Changing a minibinder against a DUF2795 domain-containing protein

The target is a DUF2795 domain-containing protein from Methanomicrobiales. Its binding site is mostly helical and mixes small hydrophobic patches with charged side chains.

Target sequence: MVEARFKVSPAVVEKYLAGVDYPASRQDLIDKAKKNKADRDVMDILDNLPDQTYHSPIDVSKAMAREETGPTRAPTEERAAEMGKKASVSVAQVQKYLRGMDYPAGKKEVVNQAQKNNAPGDVLDILRRIKDREFHSAADVSKALGEVM

Starting binder, 90 residues: SRLERLLEAFGEPGREVIRSHIKGIARSKRKGPEKFAEDLEVFAEFLYHLSLDTAREKYAGAGVSEEELERMAEERAFAIVEEVVKILNN

Predicted starting complex, target first:
Amino acid sequence: MVEARFKVSPAVVEKYLAGVDYPASRQDLIDKAKKNKADRDVMDILDNLPDQTYHSPIDVSKAMAREETGPTRAPTEERAAEMGKKASVSVAQVQKYLRGMDYPAGKKEVVNQAQKNNAPGDVLDILRRIKDREFHSAADVSKALGEVM
Amino acid sequence: SRLERLLEAFGEPGREVIRSHIKGIARSKRKGPEKFAEDLEVFAEFLYHLSLDTAREKYAGAGVSEEELERMAEERAFAIVEEVVKILNN
């Protein structure tokens, strides 16, 4: 017989919080879960959360993260961290390093301008991945960046 | 959209929670690259668990190995993260 006290998935807990208006207190989370008919195992997890303001489900996920899935990083977590680092570079941040760019220009000129402006390696790597063509404006470069970012 | 198609695997409570996560990720992105990366990691972990629970329910009794369910969940989670990143970077 499967008992209700087996470890409850964090995703299951969060499904019972569907419809919460953030920012929310711990009591707001508890009240919503009750309305959504959460069982005792879910309610116990919520009762043990820090009594703080939750600004989105991300904060709830972080508060529950103390329940470890294993002693080593899962491949999912490592891949997600890598994805997050790459995604942290924005088109606006890249354009900052293209200040002073003369158009029309090709890819070599774009990369050279970024180097001249001391662009970090992750910005240069992104610029080196754009398709080489004649760029007539900053907007043309931004479009090309959108294709690789 | 591809995001909408990827979310069709989930029930409406799951989809609603995912949308709320995306709003939080958008806020984190405005706070800077470190916060964005951190919160994407949290989102990916949530998506993995949600996708795994969903796959276990869908394929209950179908003879699908736990290893295959985990692979399916990982694949869906990262496809969703990838689409969310594309949307937020536009």

The binder's helix 2 lies along target Glu14, Ala18, Pro57 and Ile58, helix 3 spans the site past target Lys62, and helix 4 meets target Arg79 and Met83. All structures and binding effects here are computed, not measured. Each trial changes the best binder so far, called the parent.

1. Is Leu50Phe + Phe78Asn worth synthesizing, judging by predicted affinity? Leu50 in helix 3 rests against target Ala11 and Lys15, and Phe78 in helix 4 against target Arg79 and Met83. No, it is predicted to bind worse. No reliable complex emerges. Crowding at 50 or lost hydrophobic surface at 78 could be responsible.

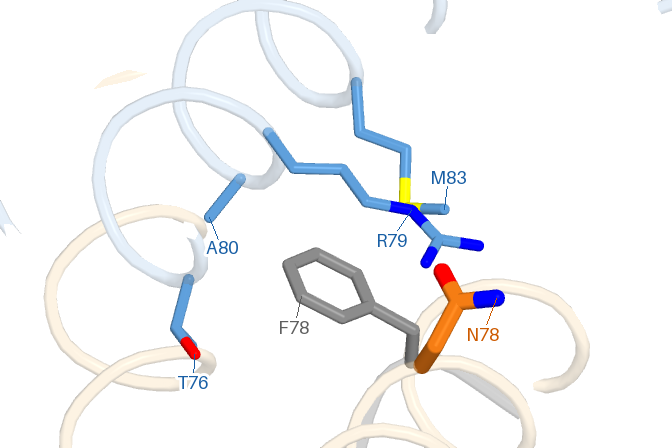
Phe78Asn overlaid on the parent's pose near target Arg79 and Met83, with the old side chain gray, the new one orange and target residues blue. In every panel, a dashed line is a polar contact in that particular model; the text counts only contacts that most of the models share.

2. Is Gly11Asp predicted to be favourable or unfavourable for binding? Gly11 sits in a loop, without lasting contact with the target. The prediction is favourable, and this becomes the parent. Asp11 forms a salt bridge with target Lys15, which probably outweighs the loss of binder Val81's contact with target Met83.

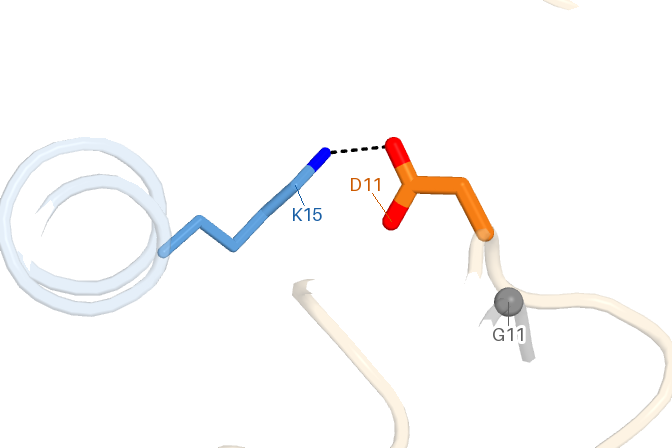
Gly11Asp beside target Lys15.

3. Is Gly14Gln expected to make this a weaker binder? The binder's Gly14, in helix 2, only grazes target Lys15. Yes, it is predicted to be far weaker. Its placement becomes uncertain, perhaps because glutamine needs room that glycine, with no side chain, does not.

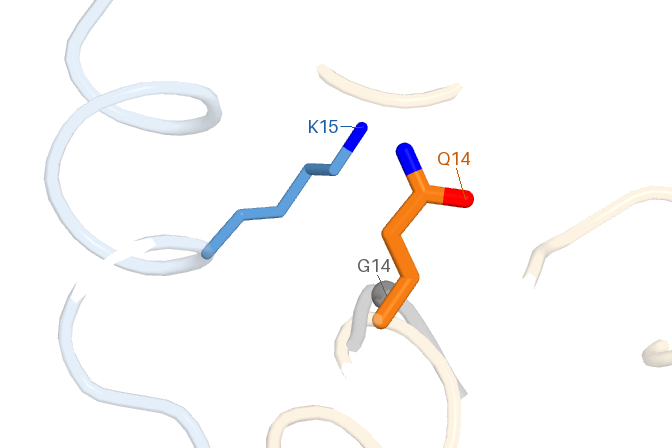
Gly14Gln overlaid on the parent's pose beside target Lys15.

4. Is Phe36Val worth making for a tighter predicted hold? Phe36 in helix 3 brushes target Ser88. Probably not; predicted binding is about the same, and the parent stays. Val36 skims target Gln95, while binder His49 meets target Glu77 and binder Glu70 forms a salt bridge with target Arg79. The ring seems dispensable here.

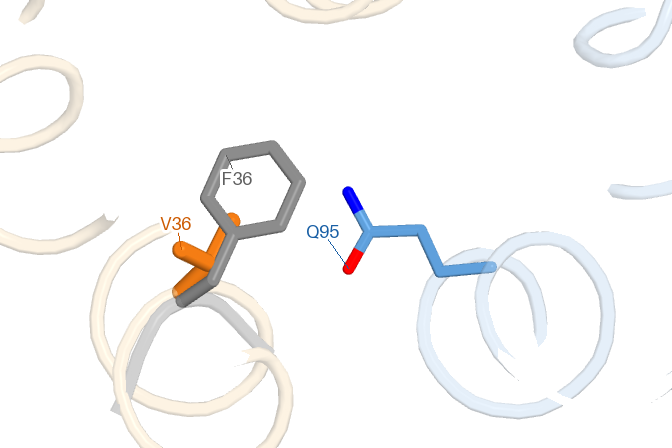
Phe36Val near target Gln95, with the parent overlaid on the new pose.

5. Does Glu74Arg help or hurt modelled binding? Glu74 in helix 4 lies just within reach of target Arg79. It is predicted to hurt. Arg74 settles against target Pro75, and the likely cost is a positive charge replacing a negative one near the target's arginine.

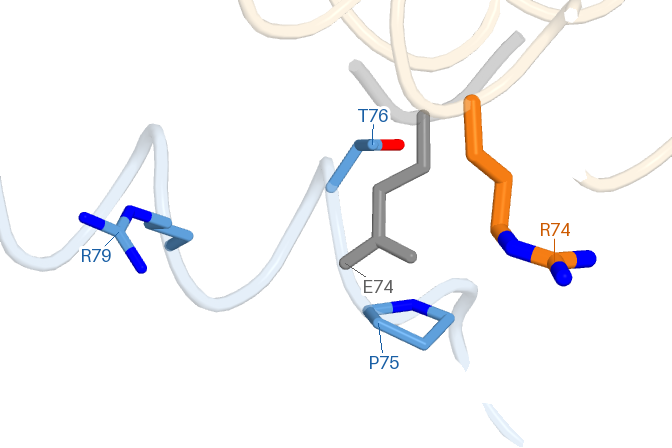
Glu74Arg with target Pro75, Thr76 and Arg79.

6. Does Asp39Lys weaken computed binding? Asp39 in helix 3 lies against target Ile58 and forms a salt bridge with target Lys62. Yes, the predicted loss is large. No dependable bound arrangement is found, plausibly because attraction to that lysine turns into repulsion.

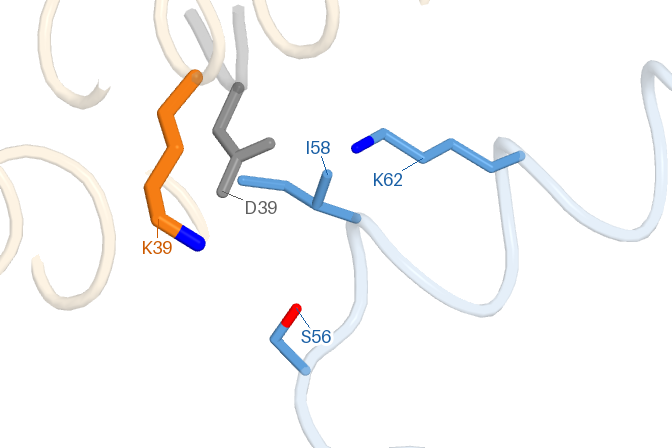
Asp39Lys with target Ser56, Ile58 and Lys62.

7. Would Leu40Phe be worth synthesizing? Leu40 in helix 3 has no consistent partner on the target. No, it is expected to bind worse. Phe40 finds no partner either, although binder Glu41 and Tyr48 gain contacts with target Ala81 and Thr76, respectively. The contacts do not explain the decline.

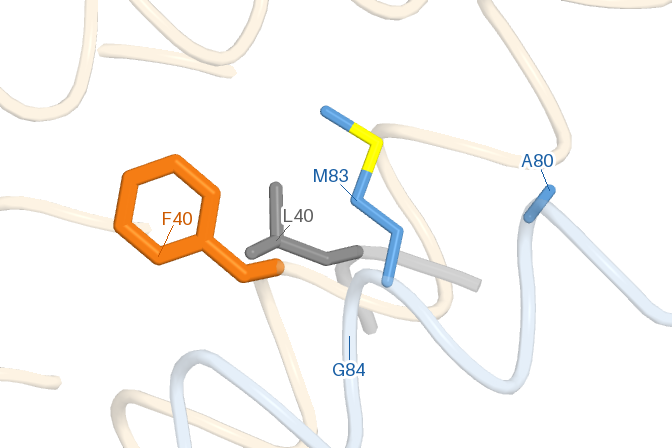
Leu40Phe near target Ala80, Met83 and Gly84.

8. Is Arg27Pro favourable or unfavourable? Arg27 in helix 2 makes glancing contact with target His55. It is computed to be unfavourable, and the binder cannot be placed with confidence. Proline lacks the backbone hydrogen-bond donor a helix uses, so it may distort helix 2.

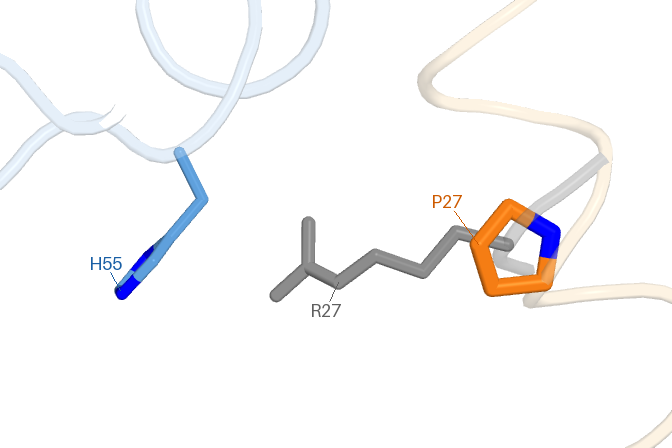
Arg27Pro overlaid on the parent's pose beside target His55.

9. Does Asp39Thr + Leu40Lys loosen the binder's predicted hold? In helix 3, Asp39 touches target Ile58 and pairs with target Lys62, while Leu40 has no regular contact. Yes, binding is expected to be far weaker. No trustworthy complex results. Losing the salt bridge would fit trial 6, but the added lysine may share the blame.

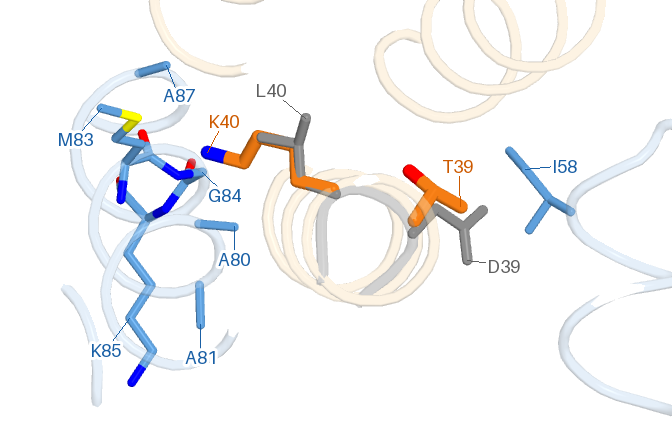
Asp39Thr + Leu40Lys overlaid on the parent's pose near target Ile58, Met83, Gly84 and Lys85.

10. Is Glu16Asp + Leu40Phe worth making? Glu16 in helix 2 leans on target Ala18, and Leu40 still lacks a steady partner. No, its modelled binding is weaker. Asp16 keeps that contact and hydrogen-bonds to the backbone of target Gly19, while Phe40 reaches target Ala87. Since Leu40Phe fares poorly alone, it is the likelier cause.

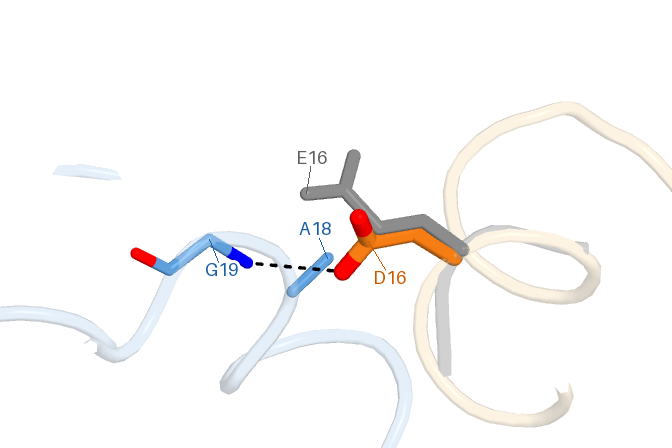
Glu16Asp near target Ala18 and Gly19, with the parent overlaid on the new pose.

11. Is Ile25Leu expected to work for or against binding? Ile25 in helix 2 scarcely reaches target Ile58. It is predicted to help and is carried forward. Leu25 now nestles against that isoleucine, suggesting that moving the side chain's branch point improves the hydrophobic fit.

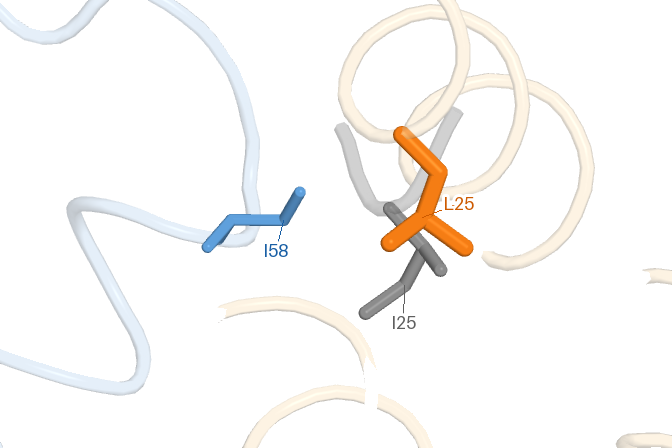
Ile25Leu beside target Ile58.

12. Is Ala37Gly + Leu50Arg expected to give a weaker binder? In helix 3, Ala37 brushes target Ser88, and Leu50 rests on target Ala11 and Lys15. Yes, predicted binding is weaker. Gly37 keeps its light contact, but Arg50 trades leucine's packing for a positive charge near target Lys15. Repulsion is a plausible cause, and glycine may also loosen the helix.

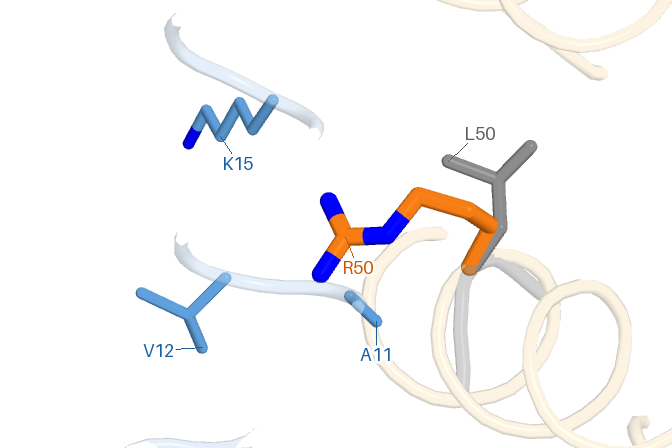
Leu50Arg near target Ala11, Val12 and Lys15, with the parent overlaid on the new pose.

13. Going by computed affinity, would you synthesize Glu74His? In this parent, Glu74 forms a salt bridge with target Arg79. No, it is predicted to bind far worse. The binder shifts, His74 lands against target Ala87, and binder Glu41 and Tyr48 lose contact with target Lys85 and Ala80, respectively. Together with trial 5, this suggests that the acid helps position helix 4.

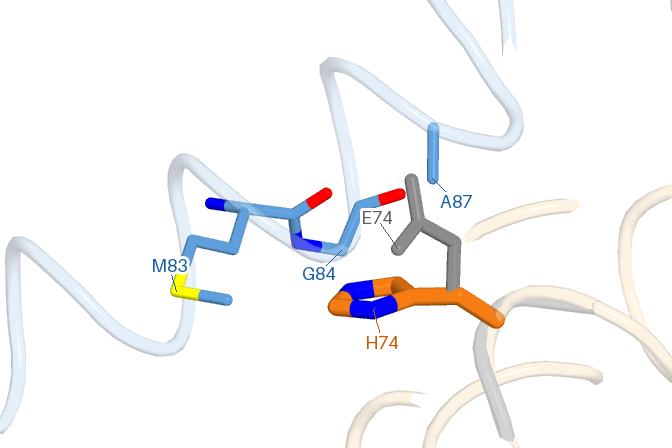
Glu74His near target Met83, Gly84 and Ala87, with the parent overlaid on the new pose.

14. Is His21Tyr + Glu45Asn favourable or unfavourable? His21 in helix 2 hydrogen-bonds to target Glu14 and touches target Pro57 and Ile58; Glu45 in helix 3 meets target Ala81. The pair is predicted to be favourable and enters the parent. Tyr21 keeps histidine's contacts, adds packing against target Glu14 and hydrogen-bonds to target Ser61. Asn45 lies against target Ala80 and hydrogen-bonds to its backbone. Either change could supply the gain, which comes despite the loss of binder Glu74's salt bridge.

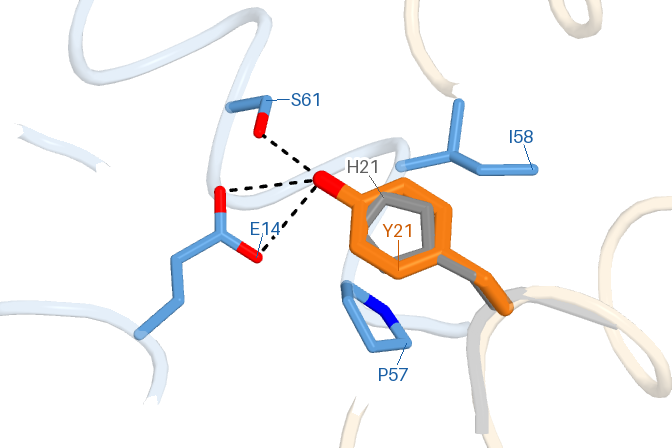
His21Tyr with target Glu14, Pro57, Ile58 and Ser61, with the parent overlaid on the new pose.

15. Does Gly24Glu + Leu40Ser weaken modelled binding? Gly24 in helix 2 skims target Ser56 and Ile58, and Leu40 now rests on target Ser88. No, predicted binding is essentially unchanged, so the parent stays. Glu24 presses against both of glycine's neighbours, while Ser40 only grazes target Ala87 and Val91. Binder Leu25 loses its contact with target Ile58, so gains and losses may cancel.

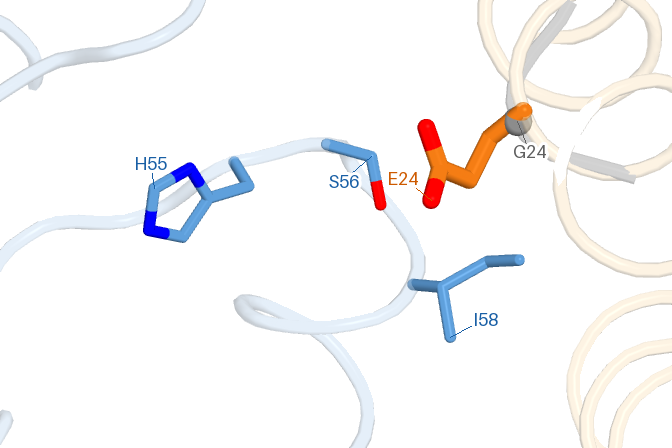
Gly24Glu near target His55, Ser56 and Ile58, with the parent overlaid on the new pose.

16. Is Asp39Leu + Val85His worth synthesizing? Asp39 still engages target Ile58 and Lys62, and Val85 in helix 4 sits against target Val91 and Gln95. No, it is expected to bind far worse. The complex is too uncertain to interpret. Leucine cannot replace the salt bridge, a likely cost, though histidine may also fit poorly.

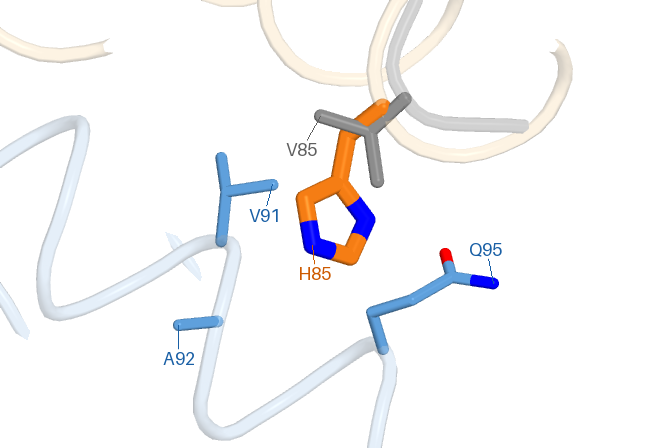
Val85His overlaid on the parent's pose near target Val91, Ala92 and Gln95.

17. Does Tyr21Phe + Arg27Val help or hurt? Tyr21 covers target Glu14, Pro57 and Ile58 and hydrogen-bonds to target Glu14 and Ser61; Arg27 now leans on target His55. The pair is predicted to help and is kept. Phe21 retains the packing without the hydrogen bonds, and Val27 has no lasting target contact. Elsewhere, binder Glu75 reaches target Lys143 and binder Glu82 hydrogen-bonds to target Gln95. The ring seems to matter more than its hydroxyl, though neither change is tested alone.

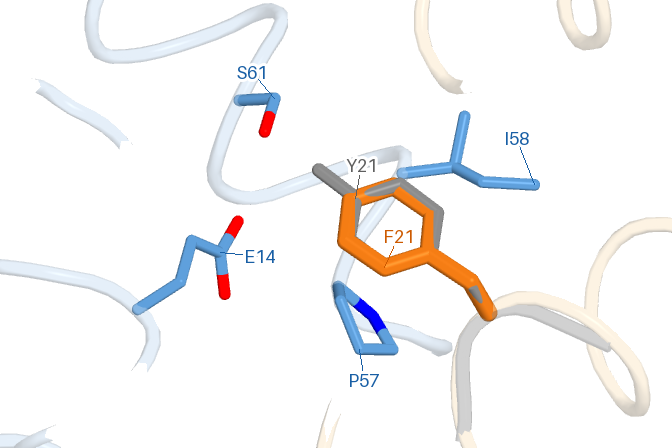
Tyr21Phe with target Glu14, Pro57, Ile58 and Ser61.

18. Is Glu41Trp + Asn45Glu predicted to make a weaker binder? In helix 3, Glu41 lies over target Gly84 and Lys85, and Asn45 over target Ala80. Yes, it is computed to be weaker. Both contacts persist and Glu45 adds target Ala81, but binder Glu82 loses its hydrogen bonds to target Gln95 and Ser142. That loss, or removing an acid beside target Lys85, may explain the decline.

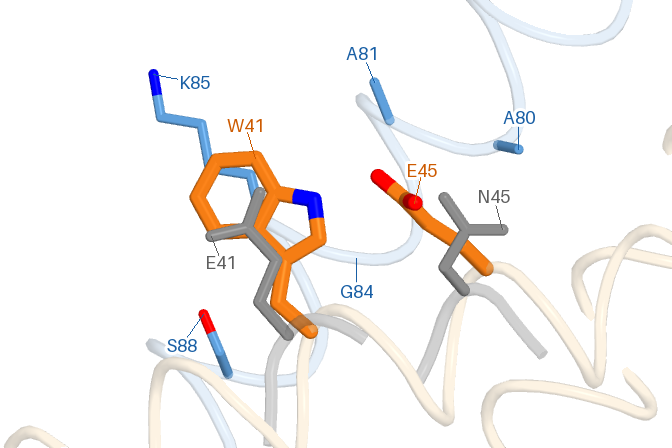
Glu41Trp + Asn45Glu with target Ala80, Ala81, Gly84 and Lys85.

The best design overall comes from trial 17 and carries Gly11Asp + His21Phe + Ile25Leu + Arg27Val + Glu45Asn. It is predicted to bind far better than the start, with a confidently modelled interface.

Final sequence: SRLERLLEAFDEPGREVIRSFIKGLAVSKRKGPEKFAEDLEVFANFLYHLSLDTAREKYAGAGVSEEELERMAEERAFAIVEEVVKILNN

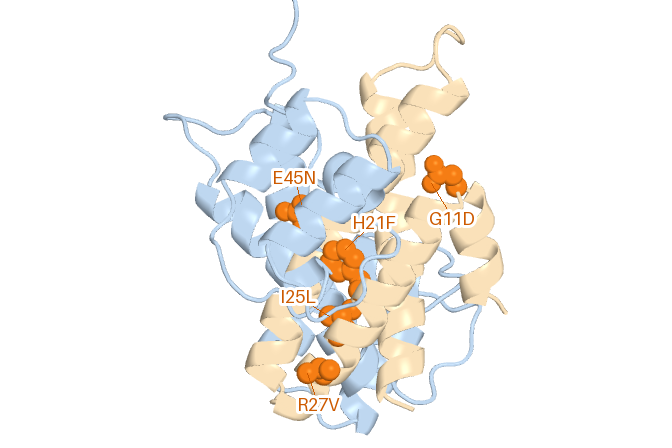
The whole final complex, with the target pale blue, the binder pale orange and side chains that differ from the start as orange spheres.

So what does this target want from a binder? The predictions favour acids facing its positive charges: Asp11 for target Lys15, Glu38 and Asp39 for target Lys62, and Glu70 and Glu74 toward target Arg79. Every variant lacking Asp39 fares far worse. They also favour hydrophobic cover for target Pro57 and Ile58, from an aromatic ring at binder position 21 and leucine at 25. With less direct support, they favour Leu50 against target Ala11, the compact Asn45 against target Ala80, Phe78 over target Met83, Val85 against target Val91, and Glu82 hydrogen-bonding to target Gln95 and Ser142.

On the binder, the predictions argue against positive charge at 39 or 74 and probably at 50, histidine at 74, a long side chain at 14, phenylalanine at 40 and proline at 27. Where changes appear only in pairs, their separate effects remain uncertain.